Engineer: How does a nanobody grip a site that mixes greasy side chains, charged groups and a strand's polar backbone? The target is a NIPSNAP domain-containing protein from a marine sediment metagenome.

The target sequence is: MVVYMLTVWYPFNKAQEVTNIVSKYTTFPDFITKWRVFGTAAGKKGVKSYNLIYVQDDKTAEATAYIVRLQQEFTDAVDGYTYKVEILLSMSDMQKAQAVKL

The starting nanobody is: DVQLVESGGGVVQPGGSLRLSCVASGYTLSYYDVGWYRQAPGKEREKVAHIKSDGSTDYADSAKGRFTISRDESKNTVYLQMNSLRPEDTAAYYCRARFSGGPEFYWGQGTLVTVSS

This is the structural model for those sequences.
């Protein structure tokens, strides 16, 4: 299981436009098994959204392409929409990484 | 951690009935639109039935009149009652919970339904 953090920012007055785009997507690729969302207010940056996206182990290339392509639709359509994508490592992943010989 | 778990699948003869359960843990399912989907070998996953957070329901043509989706908030569970089962209903059945109006969603692991004599 690979976890992505998608962090999103958009102005408060653009929330309806973001919702309108999201509601067009009734299905997602089968390799995305879970998508958790947490939101907060980020001052003058507006809404900040944390998105944990859970992906099948061998699908990182496909998931990265899909996530970035989807975010392009939002950035094209919604002024002030920005995002960041990060791959998250578990404590188990971090422990495995420390064991890797260079 | 948050999960969505299906149960109630099995082997049944044509004309028989099964009730599938979809149970959420770690969150309250009442805020979610919940759907049952199925995937037969070599086919794409398809919608079977959907219940919105407001209680409204929608069915695929193949399910109308035979299947009923319902919600039990006290058990944090959504059911699919499947009656008059046919061999064509043989598939893996998946539950999906999607937060109403948002991108958040969860898939279950699936439960196998086999309809054969």
């Amino acid at each position: 299981m690979v976890v992505y953090m998608l962090t999103v920012w958009y102005p408060f007055n653009k929330a309806q436009e973001v919702t309108n785009i999201v509601s067009k997507y009734t299905t997602f690729p089968d390799f995305i098994t879970k998508w958790r969302v947490f939101g907060t207010a980020a001052g003058k940056k507006g809404v900040k959204s944390y998105n944990l996206i859970y992906v099948q182990d061998d699908k990182t290339a496909e998931a990265t392409a899909y996530i970035v392509r989807l975010q392009q639709e939002f950035t094209d359509a919604v002024d002030g929409y920005t995002y960041k994508v990060e791959i998250l490592l578990s404590m188990s992943d971090m422990q495995k990484a420390q064991a890797v010989k260079l | 951690d948050v999960q969505l778990v299906e149960s109630g699948g099995g082997v049944v003869q044509p004309g028989g009935s099964l009730r599938l359960s979809c149970v959420a843990s770690g969150y309250t399912l009442s805020y979610y639109d919940v759907g049952w989907y199925r995937q037969a070998p070599g086919k794409e996953r398809e919608k079977v039935a959907h219940i919105k957070s407001d209680g409204s329901t929608d069915y695929a043509d193949s399910a109308k009149g035979r299947f009923t989706i319902s919600r039990d908030e006290s058990k944090n569970t959504v059911y699919l009652q499947m009656n008059s089962l046919r061999p064509e209903d043989t598939a893996a059945y998946y539950c999906r919970a999607r937060f109403s109006g948002g991108p958040e969603f969860y898939w279950g692991q699936g439960t196998l339904v086999t309809v054969s004599s």

Analyst: It has to cover nonpolar surface while finding partners for the polar groups it takes out of water. Every structure and outcome here is a model's prediction, not a measurement. Numbering runs sequentially along each chain, without an antibody scheme.

Engineer: With the starting nanobody as the current lead, what's the binding outcome of p.Gly101Asp in CDR3?

Analyst: A predicted reduction. Gly101 only grazes the target's helical Thr19, and the mutant cannot be placed reliably. The loop may need glycine's flexibility or dislike the added charge. Gly101 stays.

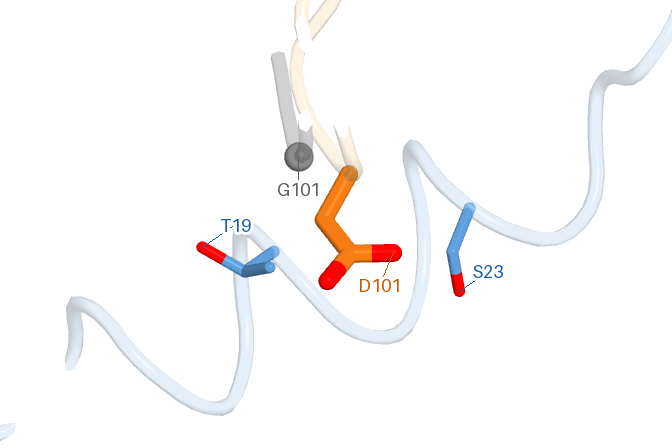
The p.Gly101Asp site with target Thr19 and Ser23, showing the old side chain in gray, the new in orange and target residues in blue. These views use one predicted model apiece and draw its polar contacts as dashes; the text follows the consensus of the predictions, so the two can differ.

Engineer: Does p.Arg98Lys, also in CDR3, make the nanobody bind better?

Analyst: No, it is predicted to bind worse. Arg98 hydrogen-bonds to the backbone of target Val22 and Tyr25 and rests against Phe28. Lysine's contacts are uncertain, but positive charge alone seems insufficient to replace arginine.

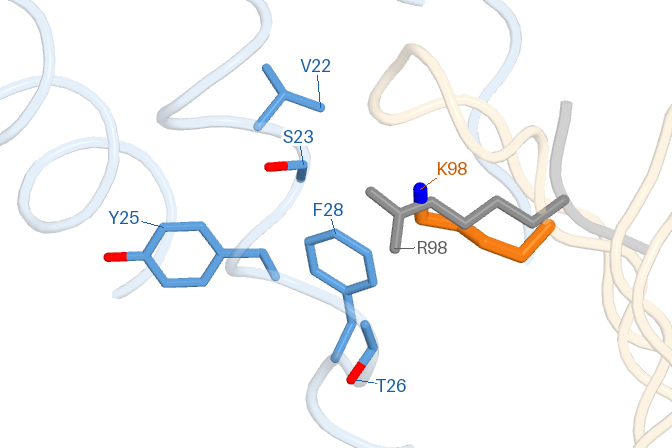
The p.Arg98Lys site with target Val22, Tyr25 and Phe28.

Engineer: So if I introduce p.Arg98Leu, does binding go down?

Analyst: No, predicted binding goes up, and this becomes the current lead. Leucine gives up arginine's contacts and settles against target Thr26, while binder Glu104 gains a hydrogen bond to the backbone of target Val37. A compact nonpolar group may be cheaper to bury here than a charged one.

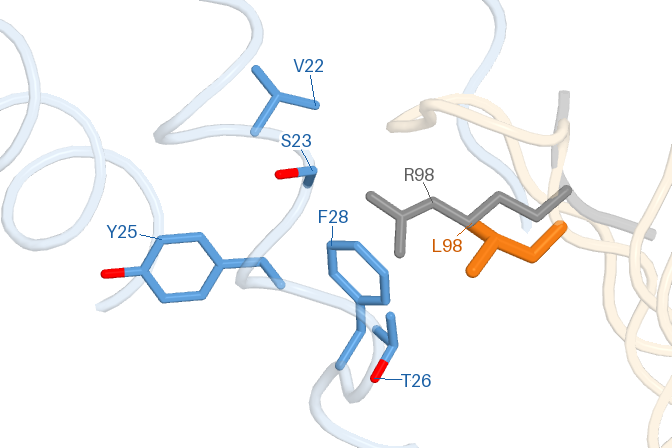
The p.Arg98Leu site with target Val22, Tyr25, Thr26 and Phe28.

Engineer: Explain what p.Val34Met in CDR1 does to binding.

Analyst: It severely impairs modelled binding. The binder's Val34 has no lasting contact with the target, so contacts don't explain this. A longer side chain might disturb the nanobody's own packing.

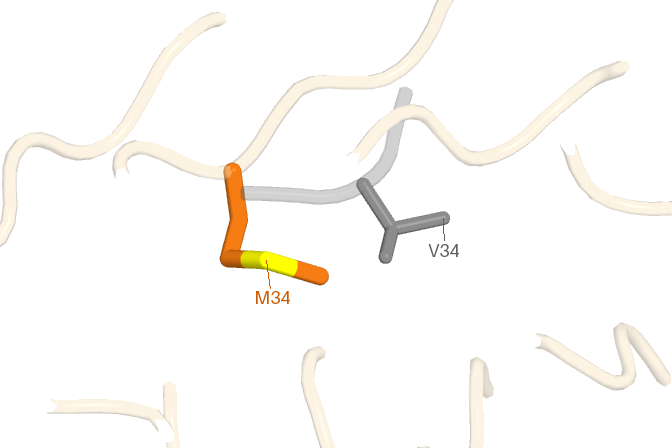
The p.Val34Met site, with no target residue near enough to draw.

Engineer: Would the CDR3 mutant p.Phe105Leu be preferred over the current lead?

Analyst: No, the lead is predicted to bind far better. Phe105 nestles among target Phe28, Ile32 and Trp35, and hydrogen-bonds to Trp35 backbone to backbone. The mutant's placement is unresolved; leucine probably cannot fill this hydrophobic patch as the flat ring does.

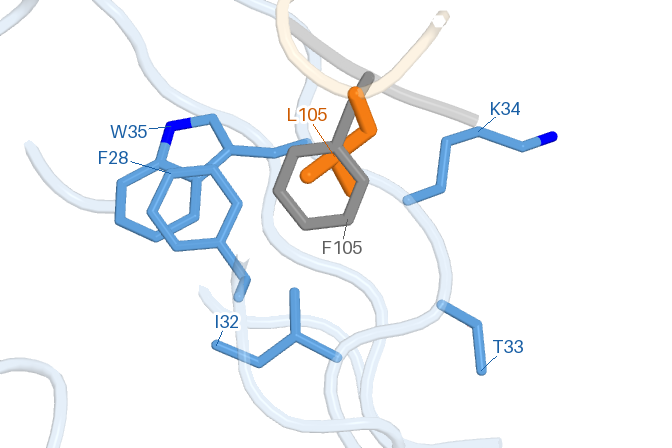
The p.Phe105Leu site with target Phe28, Ile32 and Trp35.

Engineer: What's the binding outcome of p.Gly102Ser in CDR3?

Analyst: No meaningful predicted shift, so the lead keeps glycine. Gly102 brushes target Val22, and serine brushes Val37 as well. Binder Phe105 gains contact with target Lys34, but binder Glu104 loses its contact with target Arg36 and its hydrogen bond to Val37. These changes may cancel out.

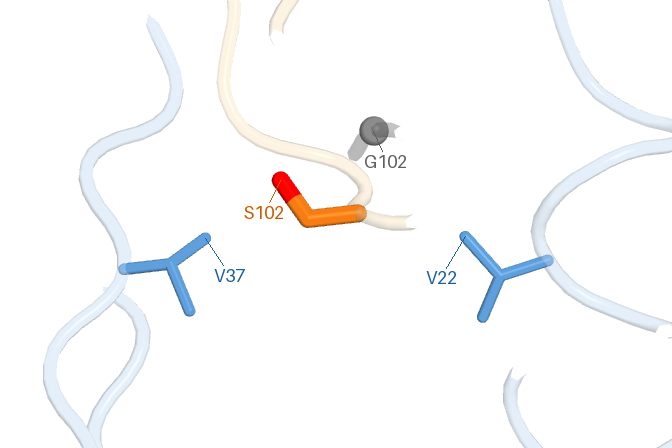
The p.Gly102Ser site with target Val22 and Val37.

Engineer: Does p.Gly102Phe make it bind better?

Analyst: No, computed binding is far worse, and no dependable complex emerges. Where glycine just skims target Val22, a bulky ring may crowd the helix or distort the binder's loop.

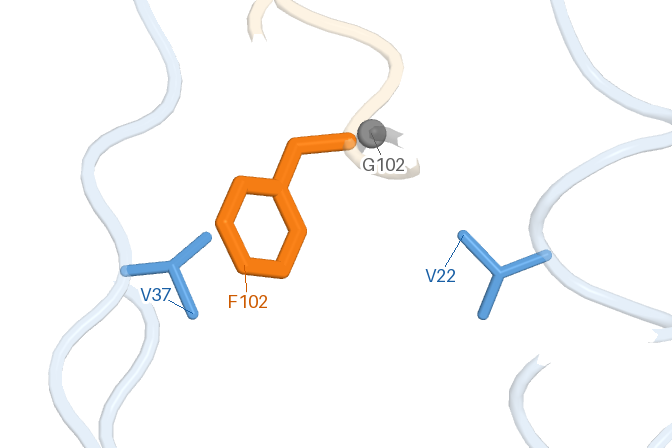
The p.Gly102Phe mutant laid onto the earlier design's pose, with target Val22 and Val37.

Engineer: If I introduce p.Tyr106Arg in CDR3, does binding go down?

Analyst: Yes, it is predicted to drop sharply. Tyr106 lies against Lys34 and Arg36 on the target's strand. Arginine's contacts are unknown, but trading an aromatic ring for a positive charge beside those positive residues plausibly costs packing and adds repulsion.

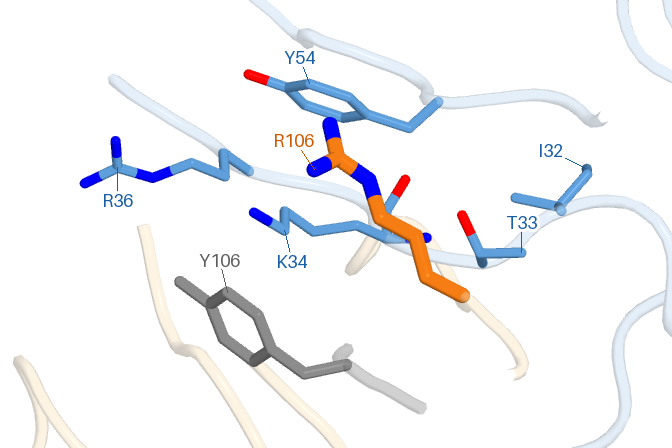
The p.Tyr106Arg mutant laid onto the earlier design's pose, with target Lys34 and Arg36.

Engineer: Explain what p.Leu98His does to binding.

Analyst: It greatly impairs predicted binding, leaving the nanobody's position in doubt. Leu98 leans on target Thr26, and a rigid, more polar ring probably fits that spot poorly.

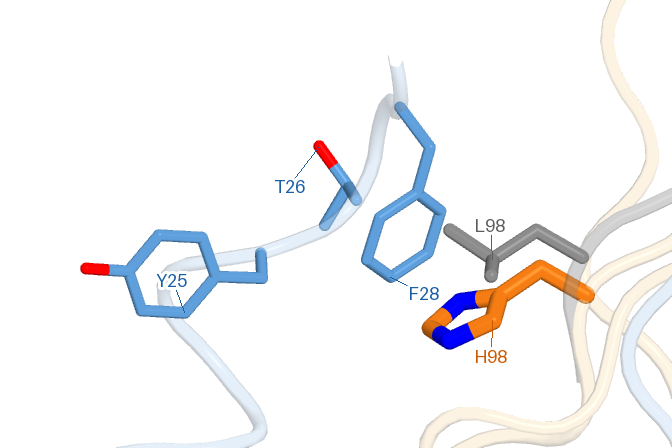
The p.Leu98His site with target Tyr25, Thr26 and Phe28.

Engineer: Would p.Leu98Gln be preferred over the current lead?

Analyst: No, the lead is expected to bind much better. Glutamine is roughly leucine's size, but its amide needs hydrogen-bond partners, which it may not find beside target Thr26. There is no trustworthy structure to confirm that.

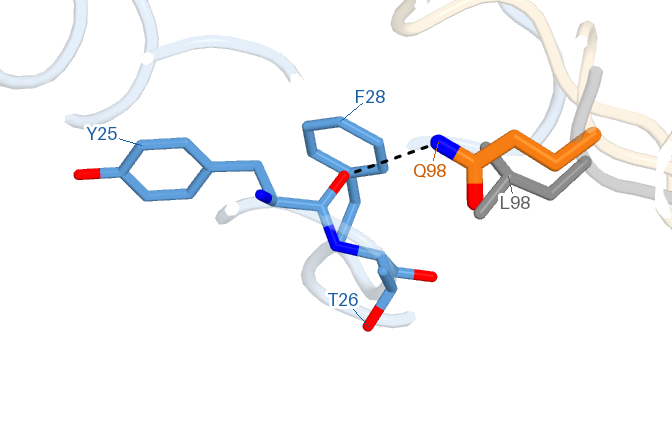
The p.Leu98Gln site with target Tyr25, Thr26 and Phe28.

Engineer: What's the binding outcome of p.Glu104Lys in CDR3?

Analyst: A large predicted reduction. Glu104 sits against target Arg36 and Val37 and hydrogen-bonds to the Val37 backbone. The mutant's geometry is unclear, but lysine could lose that bond and be repelled by Arg36.

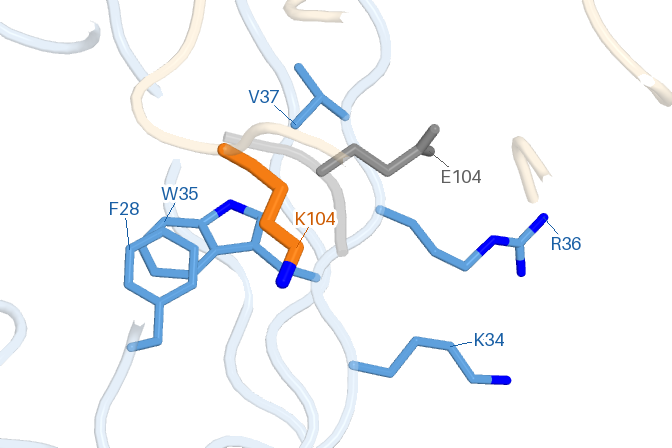
The p.Glu104Lys site with target Lys34, Arg36 and Val37.

Engineer: Does p.Glu104Asp make it bind better?

Analyst: No, it too is predicted to bind far worse, with no settled arrangement. Aspartate keeps the charge but is one carbon shorter, which suggests that reach toward target Arg36 and Val37 matters. Glu104 stays.

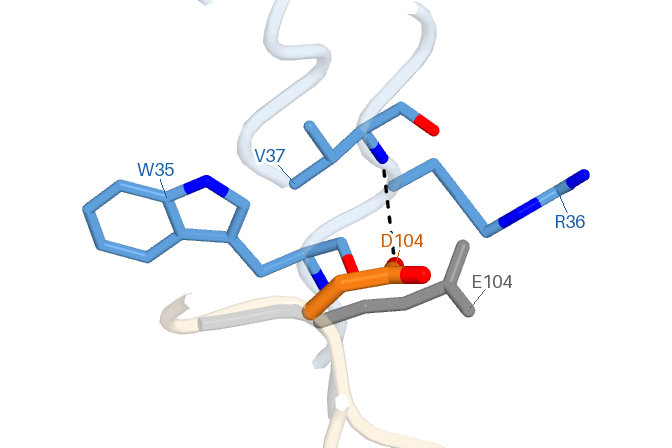
The p.Glu104Asp site with target Trp35, Arg36 and Val37.

Engineer: So if I introduce p.Leu98Gly, does binding go down?

Analyst: Yes, computed binding drops steeply, and the complex is poorly defined. Glycine removes the side chain that meets target Thr26 and may also loosen CDR3.

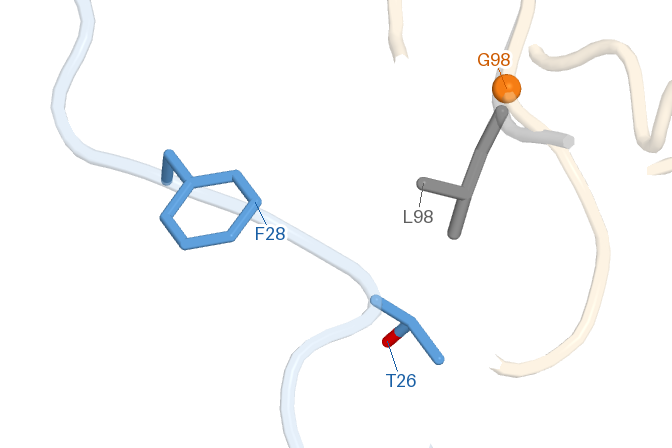
The p.Leu98Gly site with target Thr26 and Phe28.

Engineer: Explain what p.Leu98Ile does to binding.

Analyst: It strongly impairs modelled binding, so Leu98 stays. Isoleucine is similarly greasy but branches closer to the backbone. Its contacts cannot be assigned, yet the result suggests that shape matters beside target Thr26, along with hydrophobicity.

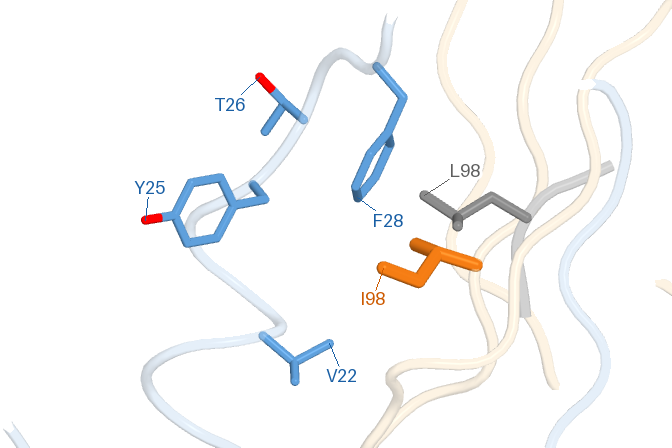
The p.Leu98Ile site with target Val22, Tyr25, Thr26 and Phe28.

Engineer: Would p.Tyr106Ser be preferred over the current lead?

Analyst: No, the lead is predicted to bind better. The mutant's placement is doubtful, and serine is probably too small to cover target Lys34 and Arg36 as tyrosine does. The penalty is milder than arginine's, consistent with losing the ring without adding repulsion.

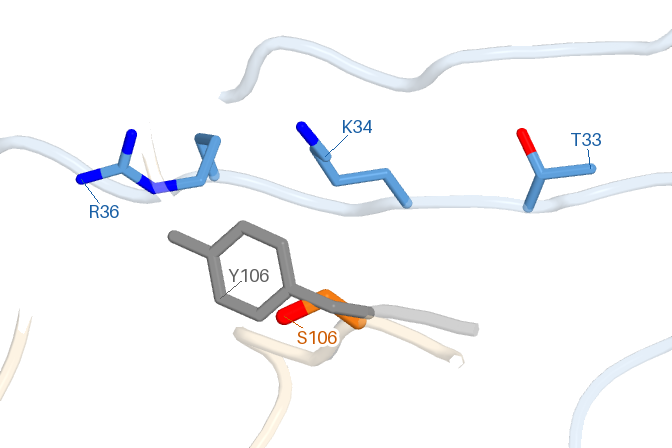
The p.Tyr106Ser site with target Thr33, Lys34 and Arg36.

Engineer: What's the binding outcome of p.Arg96Leu in CDR3?

Analyst: A predicted improvement, so the current lead now carries Leu96 and Leu98. Arginine's hydrogen bond to the backbone of target Thr26 gives way to leucine resting on Phe28. The binder's framework Trp107 also reaches Phe28 and hydrogen-bonds to the backbone of target Pro29.

Meanwhile, binder Leu98 loses contact with target Thr26, and binder Glu104 loses its hydrogen bond to target Val37. Better coverage of the Phe28 ring seems to outweigh those losses.

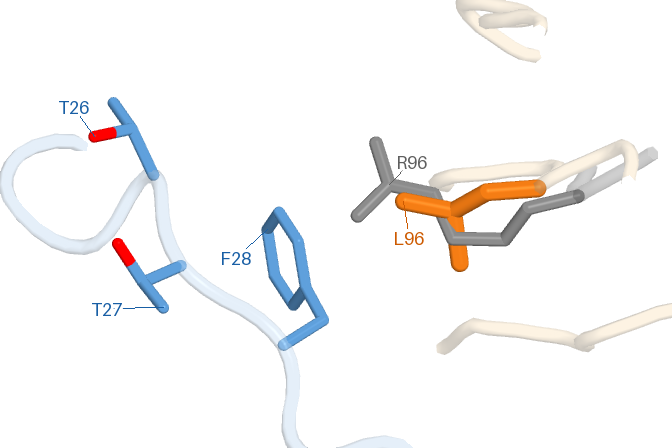
The p.Arg96Leu site with target Thr26, Thr27 and Phe28.

Engineer: On this lead, does p.Gly102Ser make it bind better?

Analyst: Yes, predicted binding rises greatly, and this mutant becomes the current lead. Serine, like glycine, only grazes target Val22, so contacts don't explain the gain. The same mutation is neutral alongside Arg96; perhaps serine steadies a loop shape that pays off only with Leu96.

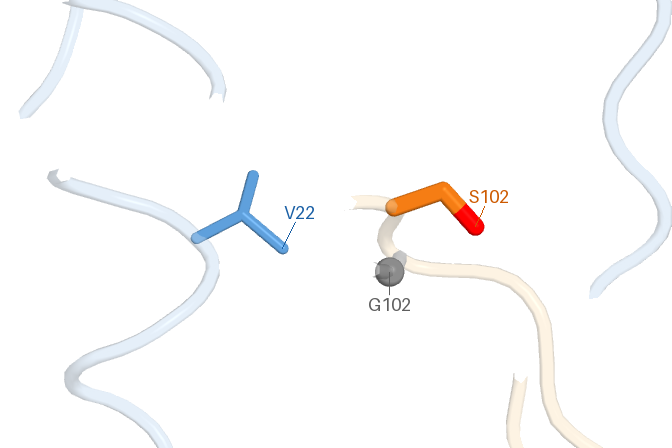
The p.Gly102Ser site with target Val22.

Engineer: If I introduce p.Phe105Trp, does binding go down?

Analyst: Yes, it is expected to drop heavily, and no reliable complex is found. Tryptophan may be too large for the space among target Phe28, Ile32 and Trp35. With leucine also disfavored, that patch appears closely matched to phenylalanine.

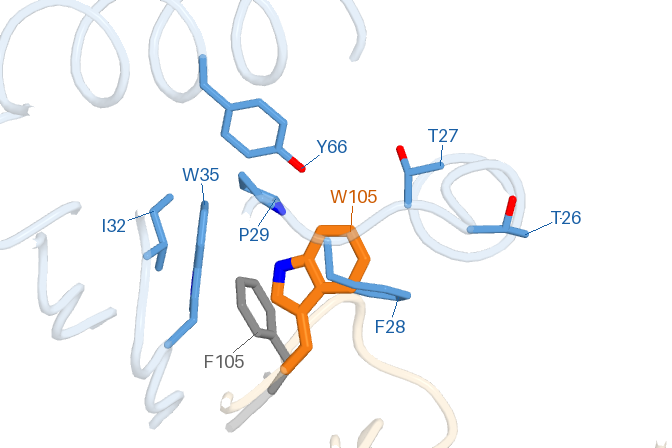
The p.Phe105Trp mutant laid onto the earlier design's pose, with target Phe28, Ile32 and Trp35.

Engineer: Which design comes out best overall?

Analyst: The one carrying p.Arg96Leu, p.Arg98Leu and p.Gly102Ser. It is predicted to bind far better than the starting nanobody, and its interface is modelled with confidence.

Its sequence is: DVQLVESGGGVVQPGGSLRLSCVASGYTLSYYDVGWYRQAPGKEREKVAHIKSDGSTDYADSAKGRFTISRDESKNTVYLQMNSLRPEDTAAYYCLALFSGSPEFYWGQGTLVTVSS

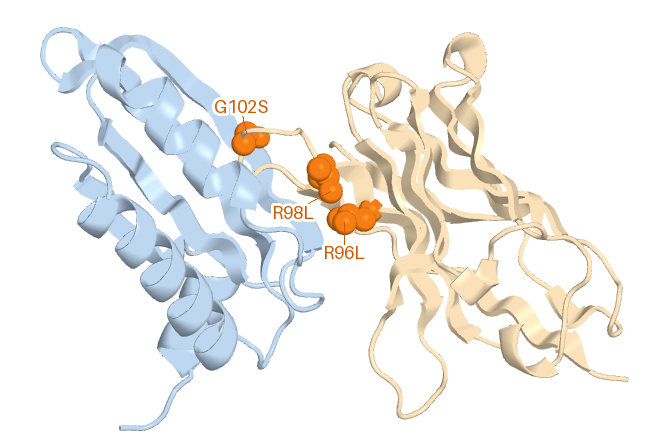
The whole final complex, with the target pale blue, the binder pale orange and side chains that differ from the start as orange spheres.

Engineer: So what does this target want from a binder?

Analyst: The predictions favor backbone pairing along the target's strand and nonpolar cover over its loop residue Phe28. Binder Phe105 and Trp107 pair with the backbone of target Trp35 and Thr33, respectively, and their rings join binder Leu96 and Leu98 around Phe28. Trp107 also hydrogen-bonds to that loop's backbone, while binder Pro103 lies against target Val22, Trp35 and Val37.

Around that core, the modelled charges are complementary. Binder Asp1 forms salt bridges with target Lys34 and Arg36, and binder Arg45 with target Asp30, though no mutant tests these. The favored binder also keeps the aromatic Tyr106 against target Lys34 and Arg36, and a full-length glutamate at 104 against target Val37. Its loop does best with small residues, Gly101 and Ser102, with the serine helping only once Leu96 is present.

The predictions disfavor positive charge at binder positions 104 and 106, aspartate at 101, a bulky ring at 102 and methionine at 34. They also warn against swaps that merely look conservative, favoring leucine over isoleucine at 98, glutamate over aspartate at 104, and phenylalanine over both leucine and tryptophan at 105.